# Design review: an antibody Fv against a phage protein

The target is a phage protein with this sequence: MGTAKYDHPGFVADTGVQGRFVIGVWCPHGFPAHIHIGRFRPGAPAEPNLRLRIPDGVFQSISDDMEKLCRRALGQAIEENLLIDVDGAYQETRFRIDAVPWAGPLQPLIPA

The starting Fv, numbered sequentially along each chain, is: VH: QVQLVQSGAEVKKPGASVKLSCKASGYNITDYVLHWVRQAPGQSLEWLGWIYFENGETQYSQKFQDRVTITRDTSARTSYMELSSLRSGDTAVYFCAREGDNPVIFYLAYWGKGTLVTVSS VL: DIQMTQSPDSLAVSLGERATINCKSSQSLLWSMFNKNLLAWYQQKPGQPPKVLIYWASNRASGVPDRFSASGSGTDFTLTISSLQAADVAVYYCHQSLTGTWTFGQGTKVEIK

Predicted complex (target, then binder):
Amino acid sequence: MGTAKYDHPGFVADTGVQGRFVIGVWCPHGFPAHIHIGRFRPGAPAEPNLRLRIPDGVFQSISDDMEKLCRRALGQAIEENLLIDVDGAYQETRFRIDAVPWAGPLQPLIPA
Amino acid sequence: QVQLVQSGAEVKKPGASVKLSCKASGYNITDYVLHWVRQAPGQSLEWLGWIYFENGETQYSQKFQDRVTITRDTSARTSYMELSSLRSGDTAVYFCAREGDNPVIFYLAYWGKGTLVTVSS
Amino acid sequence: DIQMTQSPDSLAVSLGERATINCKSSQSLLWSMFNKNLLAWYQQKPGQPPKVLIYWASNRASGVPDRFSASGSGTDFTLTISSLQAADVAVYYCHQSLTGTWTFGQGTKVEIK
């Protein structure tokens, strides 16, 4: 269990034909460790059925802010066709630092 | 400006049904769920269910699922809530309410003024 | 359904004093994806619909005065009015949205002593 607590930054993405997704970052030790993706559900919180694990040291080696990190995770998920089954059984894969950030609109979960 | 305008008060006998309406304006109604919540005199709030205008999907309270039906008419910008087999305990003010502008925050930001339904013999 | 229990049922507080309302849920309200507790607080004055004060257990809604604050996590939550004003006389409800079926607490009536 991590020793520091942080708000997990998060976004909603509308990918068009693949649907709407909720994307969040789990920071159990004060830095990102997992990126969660779940299908947006009206009236109910998303389930984090897709998780991208950030290997130790990877986040420290990049200059991404939380938004760009989420864009890379979504880009990877689209590229690898992971969003097709995000409603189903749990999926976990390794986050790819070289994934192309998805360019579409993201709506942050915490209002400005 | 988000507005939720509700139908007028109703007086019903036990065993009857009531169908209430809530007309929404000031926003794109297909983007949000609309909730129905009631409050008996002097009592707490009770959630009845929600409807998603986009596709008509509903979720109901377990307590009311056998007696409540929530529908919508998108062209009329109106949701309806029908409660059947009325009993005196159903006397309450019935509110419609819309979720907040960011729908993943999950709270009820905009409320109608409510419709009083009185069930008496 | 998740049970929501508030305490006290009613509370009398002198003007300018602190009012504290507790809410307890029968299950954790943690939305693990974002580490947010899906707990809201509402204020309801007589003859009016409820008005949201707090969302995600601790976030003040727009236009809500700074004297309203809230905290808690898991199953135990608190709403605090730091300096009670006459306008704060109302019934306060906690509310969970974690499950697909939403639940309110029974309410806490706040009065001036």

All structures and outcomes described here are computed predictions, and none has been confirmed by experiment.

## Heavy-chain V104I with light-chain M33F/L38T/T99G

This variant combines heavy-chain V104I with light-chain M33F/L38T/T99G, and the modelled interface deteriorates sharply. The starting Fv remains the working design.

Before the mutations, heavy-chain V104 rests against target V12, F40 and L109. Light-chain M33 lies among target V22, I23, H36, I37, A46 and P48, light-chain L38 meets target P45, and light-chain T99 has no consistent partner. The variant cannot be placed reliably on the target, so its contacts are unknown. A rigid ring may fit poorly where flexible methionine sits, but no single mutation can be blamed.

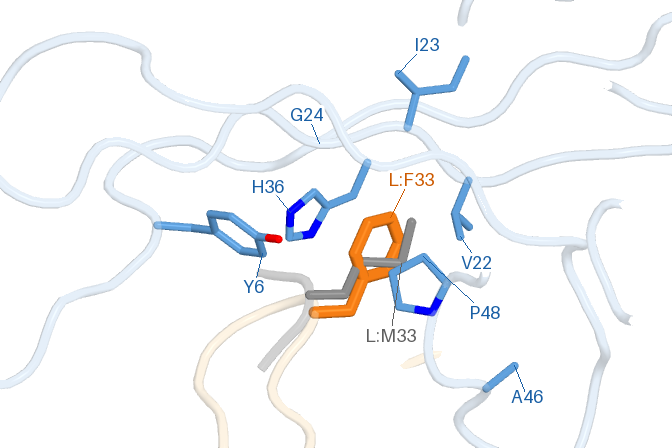
Light-chain M33F near target V22, H36 and P48, with the old side chain in gray, the new one in orange and target residues in blue. Each close-up shows one of several predicted models, with close polar atoms joined by dashes; some don't hold up in repeat predictions, and the text doesn't count them.

## Light-chain S32D

Light-chain S32D, in CDR-L1, is predicted to be damaging and is not kept.

The serine only grazes target W26 and P48, and the aspartate keeps just the glancing contact with W26. Elsewhere, light-chain W31 loses its contact with target V22, while heavy-chain Y52 gains a hydrogen bond to target R20. With these neighbours, the aspartate may shift the loop enough to cost more in packing than the new bond returns.

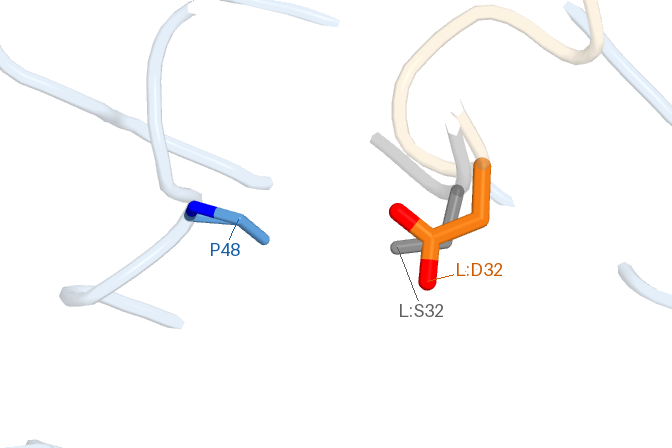
Light-chain S32D beside target P48.

## Heavy-chain V104Y

The CDR-H3 mutation heavy-chain V104Y is predicted to be tolerated, with no clear gain, so the working design keeps valine.

Tyrosine preserves the contacts with target F40 and L109 and exchanges target V12 for V22, while heavy-chain P103 comes away from target F40. This nonpolar patch seems to accept a larger side chain by redistributing its contacts.

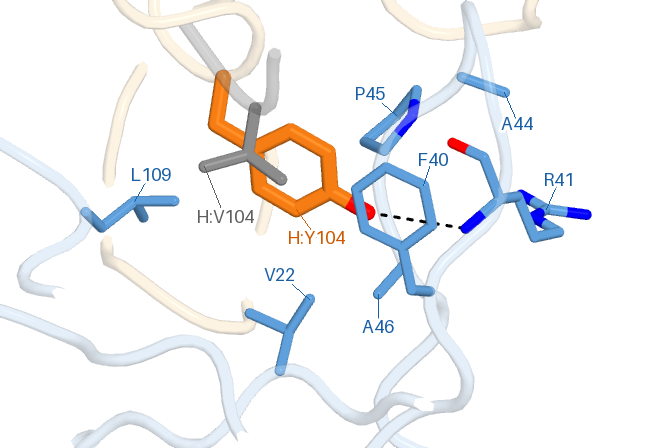
Heavy-chain V104Y among target V22, F40, P45 and L109.

## Heavy-chain W50Y/P103L with light-chain F34Y/Y55L

With heavy-chain W50Y/P103L and light-chain F34Y/Y55L together, the modelled interface deteriorates greatly. None of the mutations is carried forward.

In the working design, heavy-chain W50 covers target P42 and G43, and heavy-chain P103 touches target F40. Light-chain F34 nestles against target G10, V22, I23, G24 and L109, whereas the light-chain framework residue Y55 only brushes target P111. No dependable arrangement emerges for the variant, and this result alone cannot separate the four mutations.

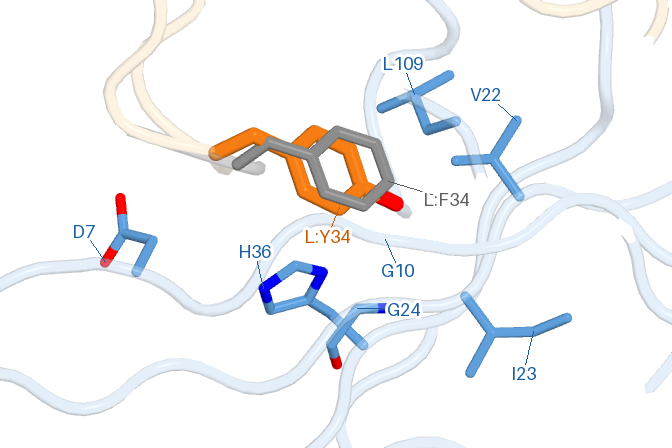
Light-chain F34Y in the combined variant, with target G10, V22, G24 and L109.

## Light-chain F34Y

On its own, light-chain F34Y is predicted to be severely damaging, and the working design stays as it is.

The mutation adds only a hydroxyl to the CDR-L1 ring that lies against target G10, V22, I23, G24 and L109, yet the complex is no longer predicted with confidence. The likely reading is that this close, largely nonpolar site has neither room nor a hydrogen-bond partner for the hydroxyl. This mutation could be enough to explain the previous variant, although that does not clear the others.

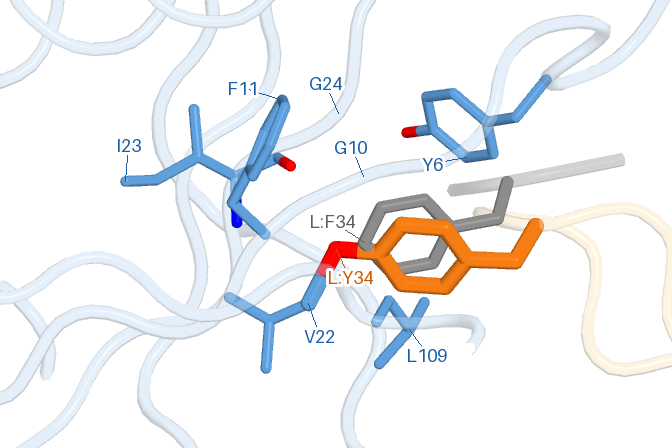
Light-chain F34Y alone, with target G10, F11, V22, G24 and L109.

## Heavy-chain W50E

Heavy-chain W50E, in CDR-H2, makes the modelled interface deteriorate steeply and is set aside.

Tryptophan offers a broad, flat face to target P42 and G43, a common way of holding a proline-glycine turn. Glutamate removes that face and brings a charge that neither residue can balance. This is a plausible cause, though the variant's position is too uncertain to inspect.

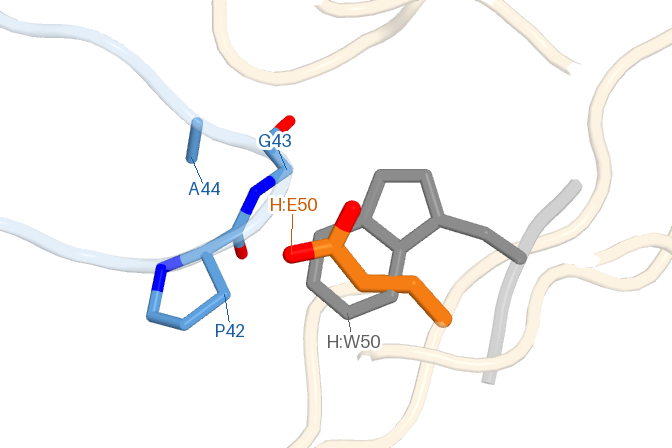
Heavy-chain W50E beside target P42, G43 and A44.

## Heavy-chain V104L

Heavy-chain V104L leaves the modelled interface essentially unchanged, and valine again stays.

Like tyrosine, leucine holds target F40 and L109 and reaches V22 in place of V12. Light-chain W31 meanwhile loses target V22. Valine, leucine and tyrosine fare alike, which suggests that hydrophobic coverage matters more here than exact shape.

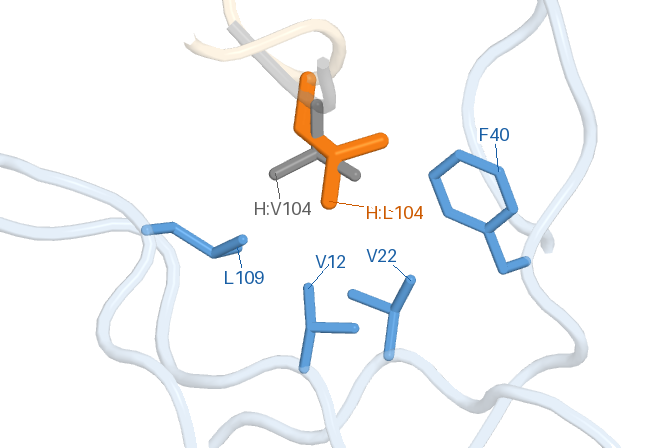
Heavy-chain V104L among target V12, V22, F40 and L109.

## Heavy-chain Y52D

The prediction for heavy-chain Y52D, in CDR-H2, is strongly damaging, so it is not adopted.

The tyrosine lies against target P42, and with aspartate there is no trustworthy placement to compare. Aromatic rings pair well with proline, and a short carboxylate probably cannot supply the same surface.

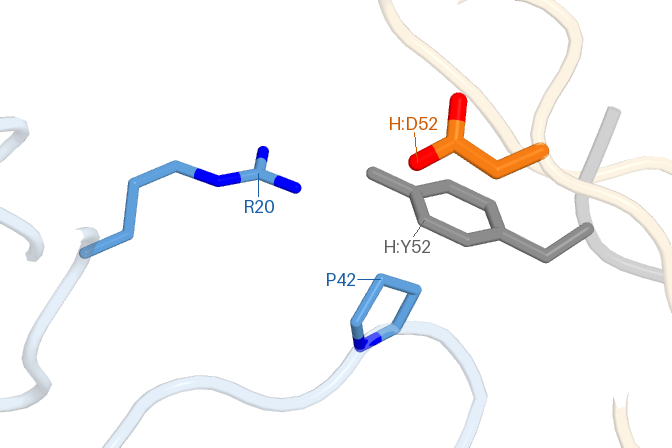
Heavy-chain Y52D near target R20 and P42.

## Heavy-chain Y52R/P103R/F106I with light-chain F34K

Heavy-chain Y52R/P103R/F106I joins light-chain F34K in this variant, and the modelled interface deteriorates drastically. The working design is unchanged.

All four original residues touch the target: heavy-chain Y52 at target P42, heavy-chain P103 at target F40, heavy-chain F106 along target G43, A44 and P45, and light-chain F34 in the site around target V22. Bringing three positive charges onto mostly nonpolar surfaces is probably costly, but the variant yields no reliable structure and the individual effects are unresolved.

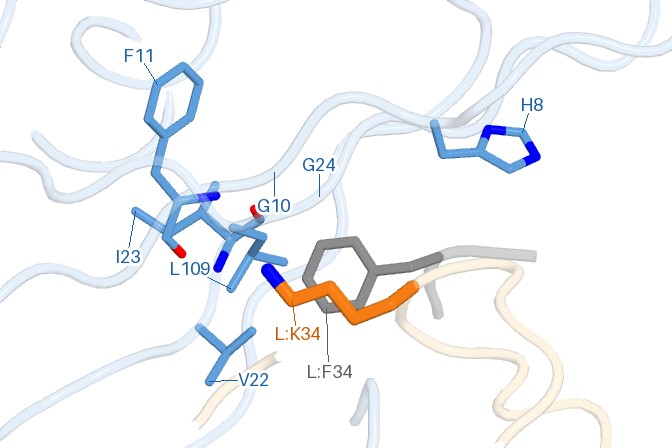
Light-chain F34K, with the variant laid onto the working design's pose, near target G10, V22, G24 and L109.

## Light-chain S97Y

In CDR-L3, light-chain S97Y is predicted to be highly damaging and is discarded.

Serine makes only marginal contact with target P45, so little direct interaction is at stake, yet the tyrosine variant has no well-defined position on the target. The contacts do not explain this, although a bulky ring might crowd the neighbouring binder loops.

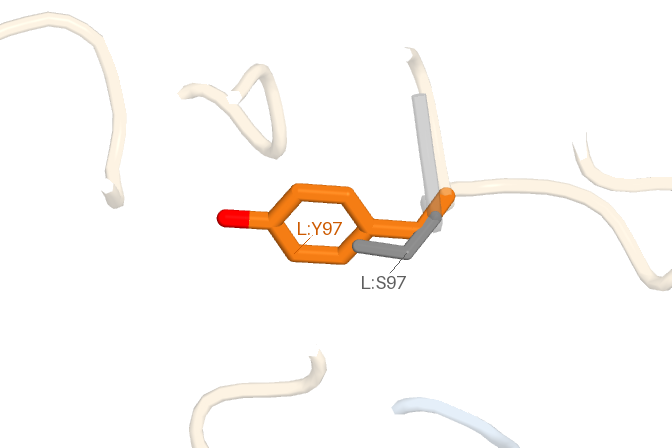
Light-chain S97Y, with no target residue close enough to be drawn.

## Light-chain N35A

With light-chain N35A, in CDR-L1, the modelled interface improves, and this variant becomes the working design.

Asparagine touches target W26, and alanine keeps that contact while adding target H8. Heavy-chain V33 also gains a contact with target G43. A small methyl group may let the loop settle against these target rings without the cost of burying a polar amide.

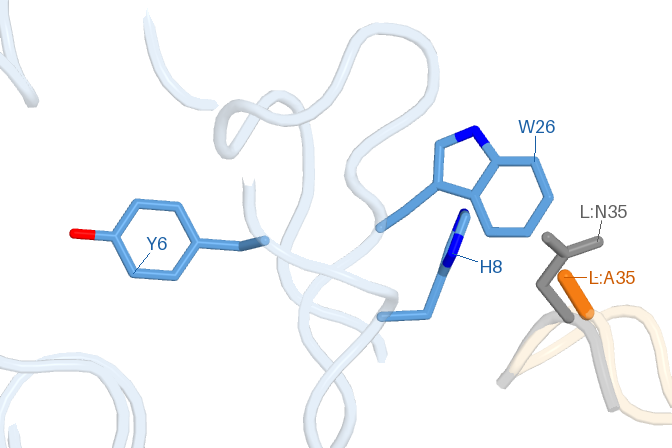
Light-chain N35A near target Y6, H8 and W26.

## Light-chain S32D/F34L/Y55W/A61L

Light-chain S32D/F34L/Y55W/A61L is predicted to be advantageous, and all four mutations join N35A in the working design.

Where serine only skimmed the target, light-chain D32 rests on target P48 and forms a backbone hydrogen bond to target H36. Light-chain M33 gains its own backbone bond to that histidine and a contact with target G38. Light-chain L34 keeps target G10 and L109 but gives up the phenylalanine's contacts with target P9, V22, I23 and G24. Light-chain W55 reaches target I110, where tyrosine had no steady partner, and light-chain position 61 makes no lasting contact before or after. Heavy-chain F106 loses target G43, and light-chain A35 loses target W26.

The smaller leucine may allow CDR-L1 to reseat against target H36, but no mutation can be credited separately. Since S32D alone is damaging in the starting Fv, either its effect depends on context or its companions outweigh it.

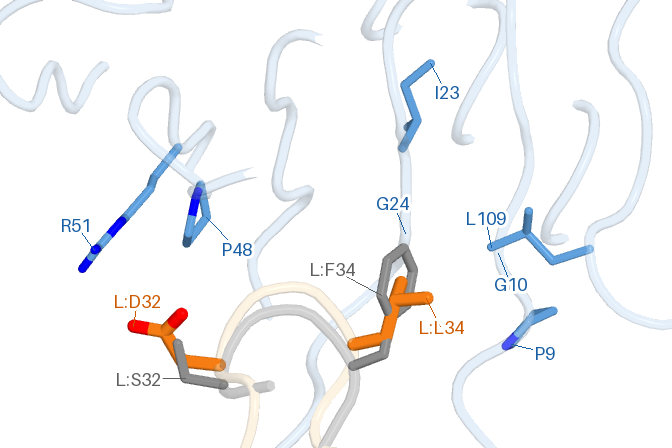
Light-chain F34L and S32D with target G10, G24, P48, R51 and L109.

## Heavy-chain Y52H

Heavy-chain Y52H causes the modelled interface to deteriorate, and tyrosine is retained.

Both rings contact target P42, so the contacts alone do not account for the loss. The smaller, more polar histidine may cover the proline less well. That would fit the larger loss with aspartate, although the two mutations are made in different backgrounds.

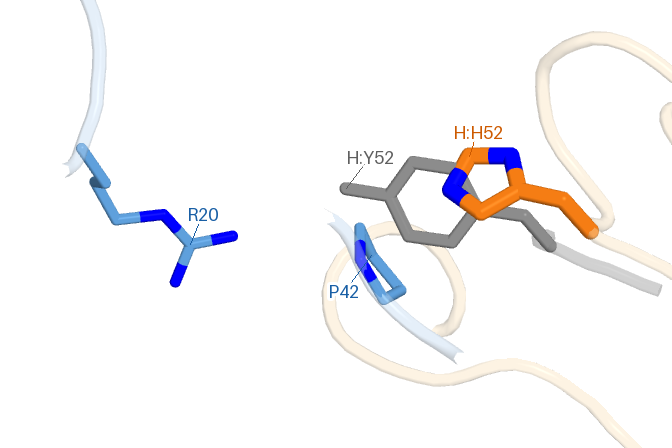
Heavy-chain Y52H near target R20 and P42.

## Heavy-chain F106R

Heavy-chain F106R, in CDR-H3, is predicted to be advantageous and enters the working design.

Arginine keeps the phenylalanine's contacts with target A44 and P45 and adds hydrogen bonds to the backbone of target G43 and A44. Its aliphatic stem apparently stands in for the ring, while its guanidinium group suits the loop's exposed carbonyls. Heavy-chain V104 also gains target V22, and light-chain M33 gains target E47. These gains seem to outweigh the loss of heavy-chain N102's hydrogen bond to the target L109 backbone and of light-chain L38's contact with target P45.

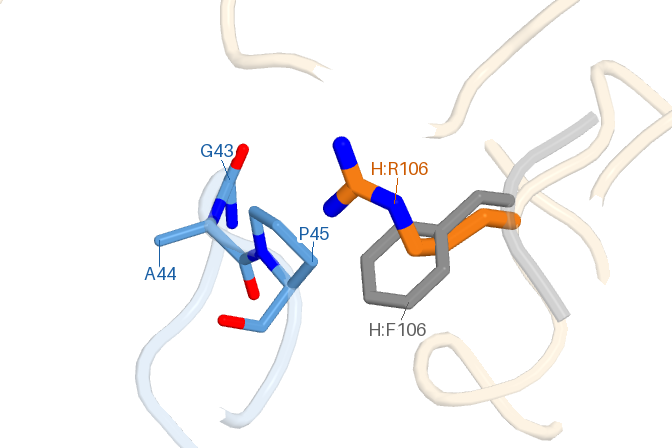
Heavy-chain F106R beside target G43, A44 and P45.

## Heavy-chain F106R with light-chain S32D/F34L/N35A/Y55W/A61L

The best design overall carries these six mutations, and its modelled interface is confidently predicted and greatly improved over the start.

Its sequence is: VH: QVQLVQSGAEVKKPGASVKLSCKASGYNITDYVLHWVRQAPGQSLEWLGWIYFENGETQYSQKFQDRVTITRDTSARTSYMELSSLRSGDTAVYFCAREGDNPVIRYLAYWGKGTLVTVSS VL: DIQMTQSPDSLAVSLGERATINCKSSQSLLWDMLAKNLLAWYQQKPGQPPKVLIWWASNRLSGVPDRFSASGSGTDFTLTISSLQAADVAVYYCHQSLTGTWTFGQGTKVEIK

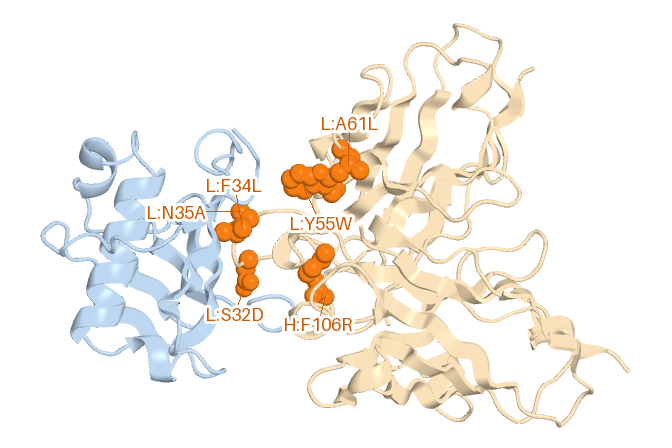
The whole final complex, with the target in pale blue, the binder in pale orange and side chains that differ from the start as orange spheres.

## What this target wants from a binder

Along the target loop from P42 to P45, the predictions favor large aromatics at heavy-chain 50 and 52, and an arginine at heavy-chain 106 that both lies against the loop and bonds to its backbone. Target F40 and L109 take a hydrophobic side chain at heavy-chain 104, with latitude in size.

In the favored CDR-L1, light-chain W31 bonds to the backbone at target A46, and light-chain D32 and M33 make backbone hydrogen bonds to target H36. The methionine also spreads over target V22, I37 and P48. Light-chain 34 suits a nonpolar residue against target G10, V22 and G24, and light-chain 35 favors alanine over asparagine beside target W26. Light-chain W55 and W56 cover target I110, with W56 also on target L109. Light-chain D32, L34, W55 and L61 are supported only as a set.

The predictions disfavor acidic residues at heavy-chain 50 and 52, histidine at heavy-chain 52, and tyrosine at light-chain 34 or 97. Overall, they favor keeping the target's nonpolar patches covered and placing polar groups where they can reach its backbone.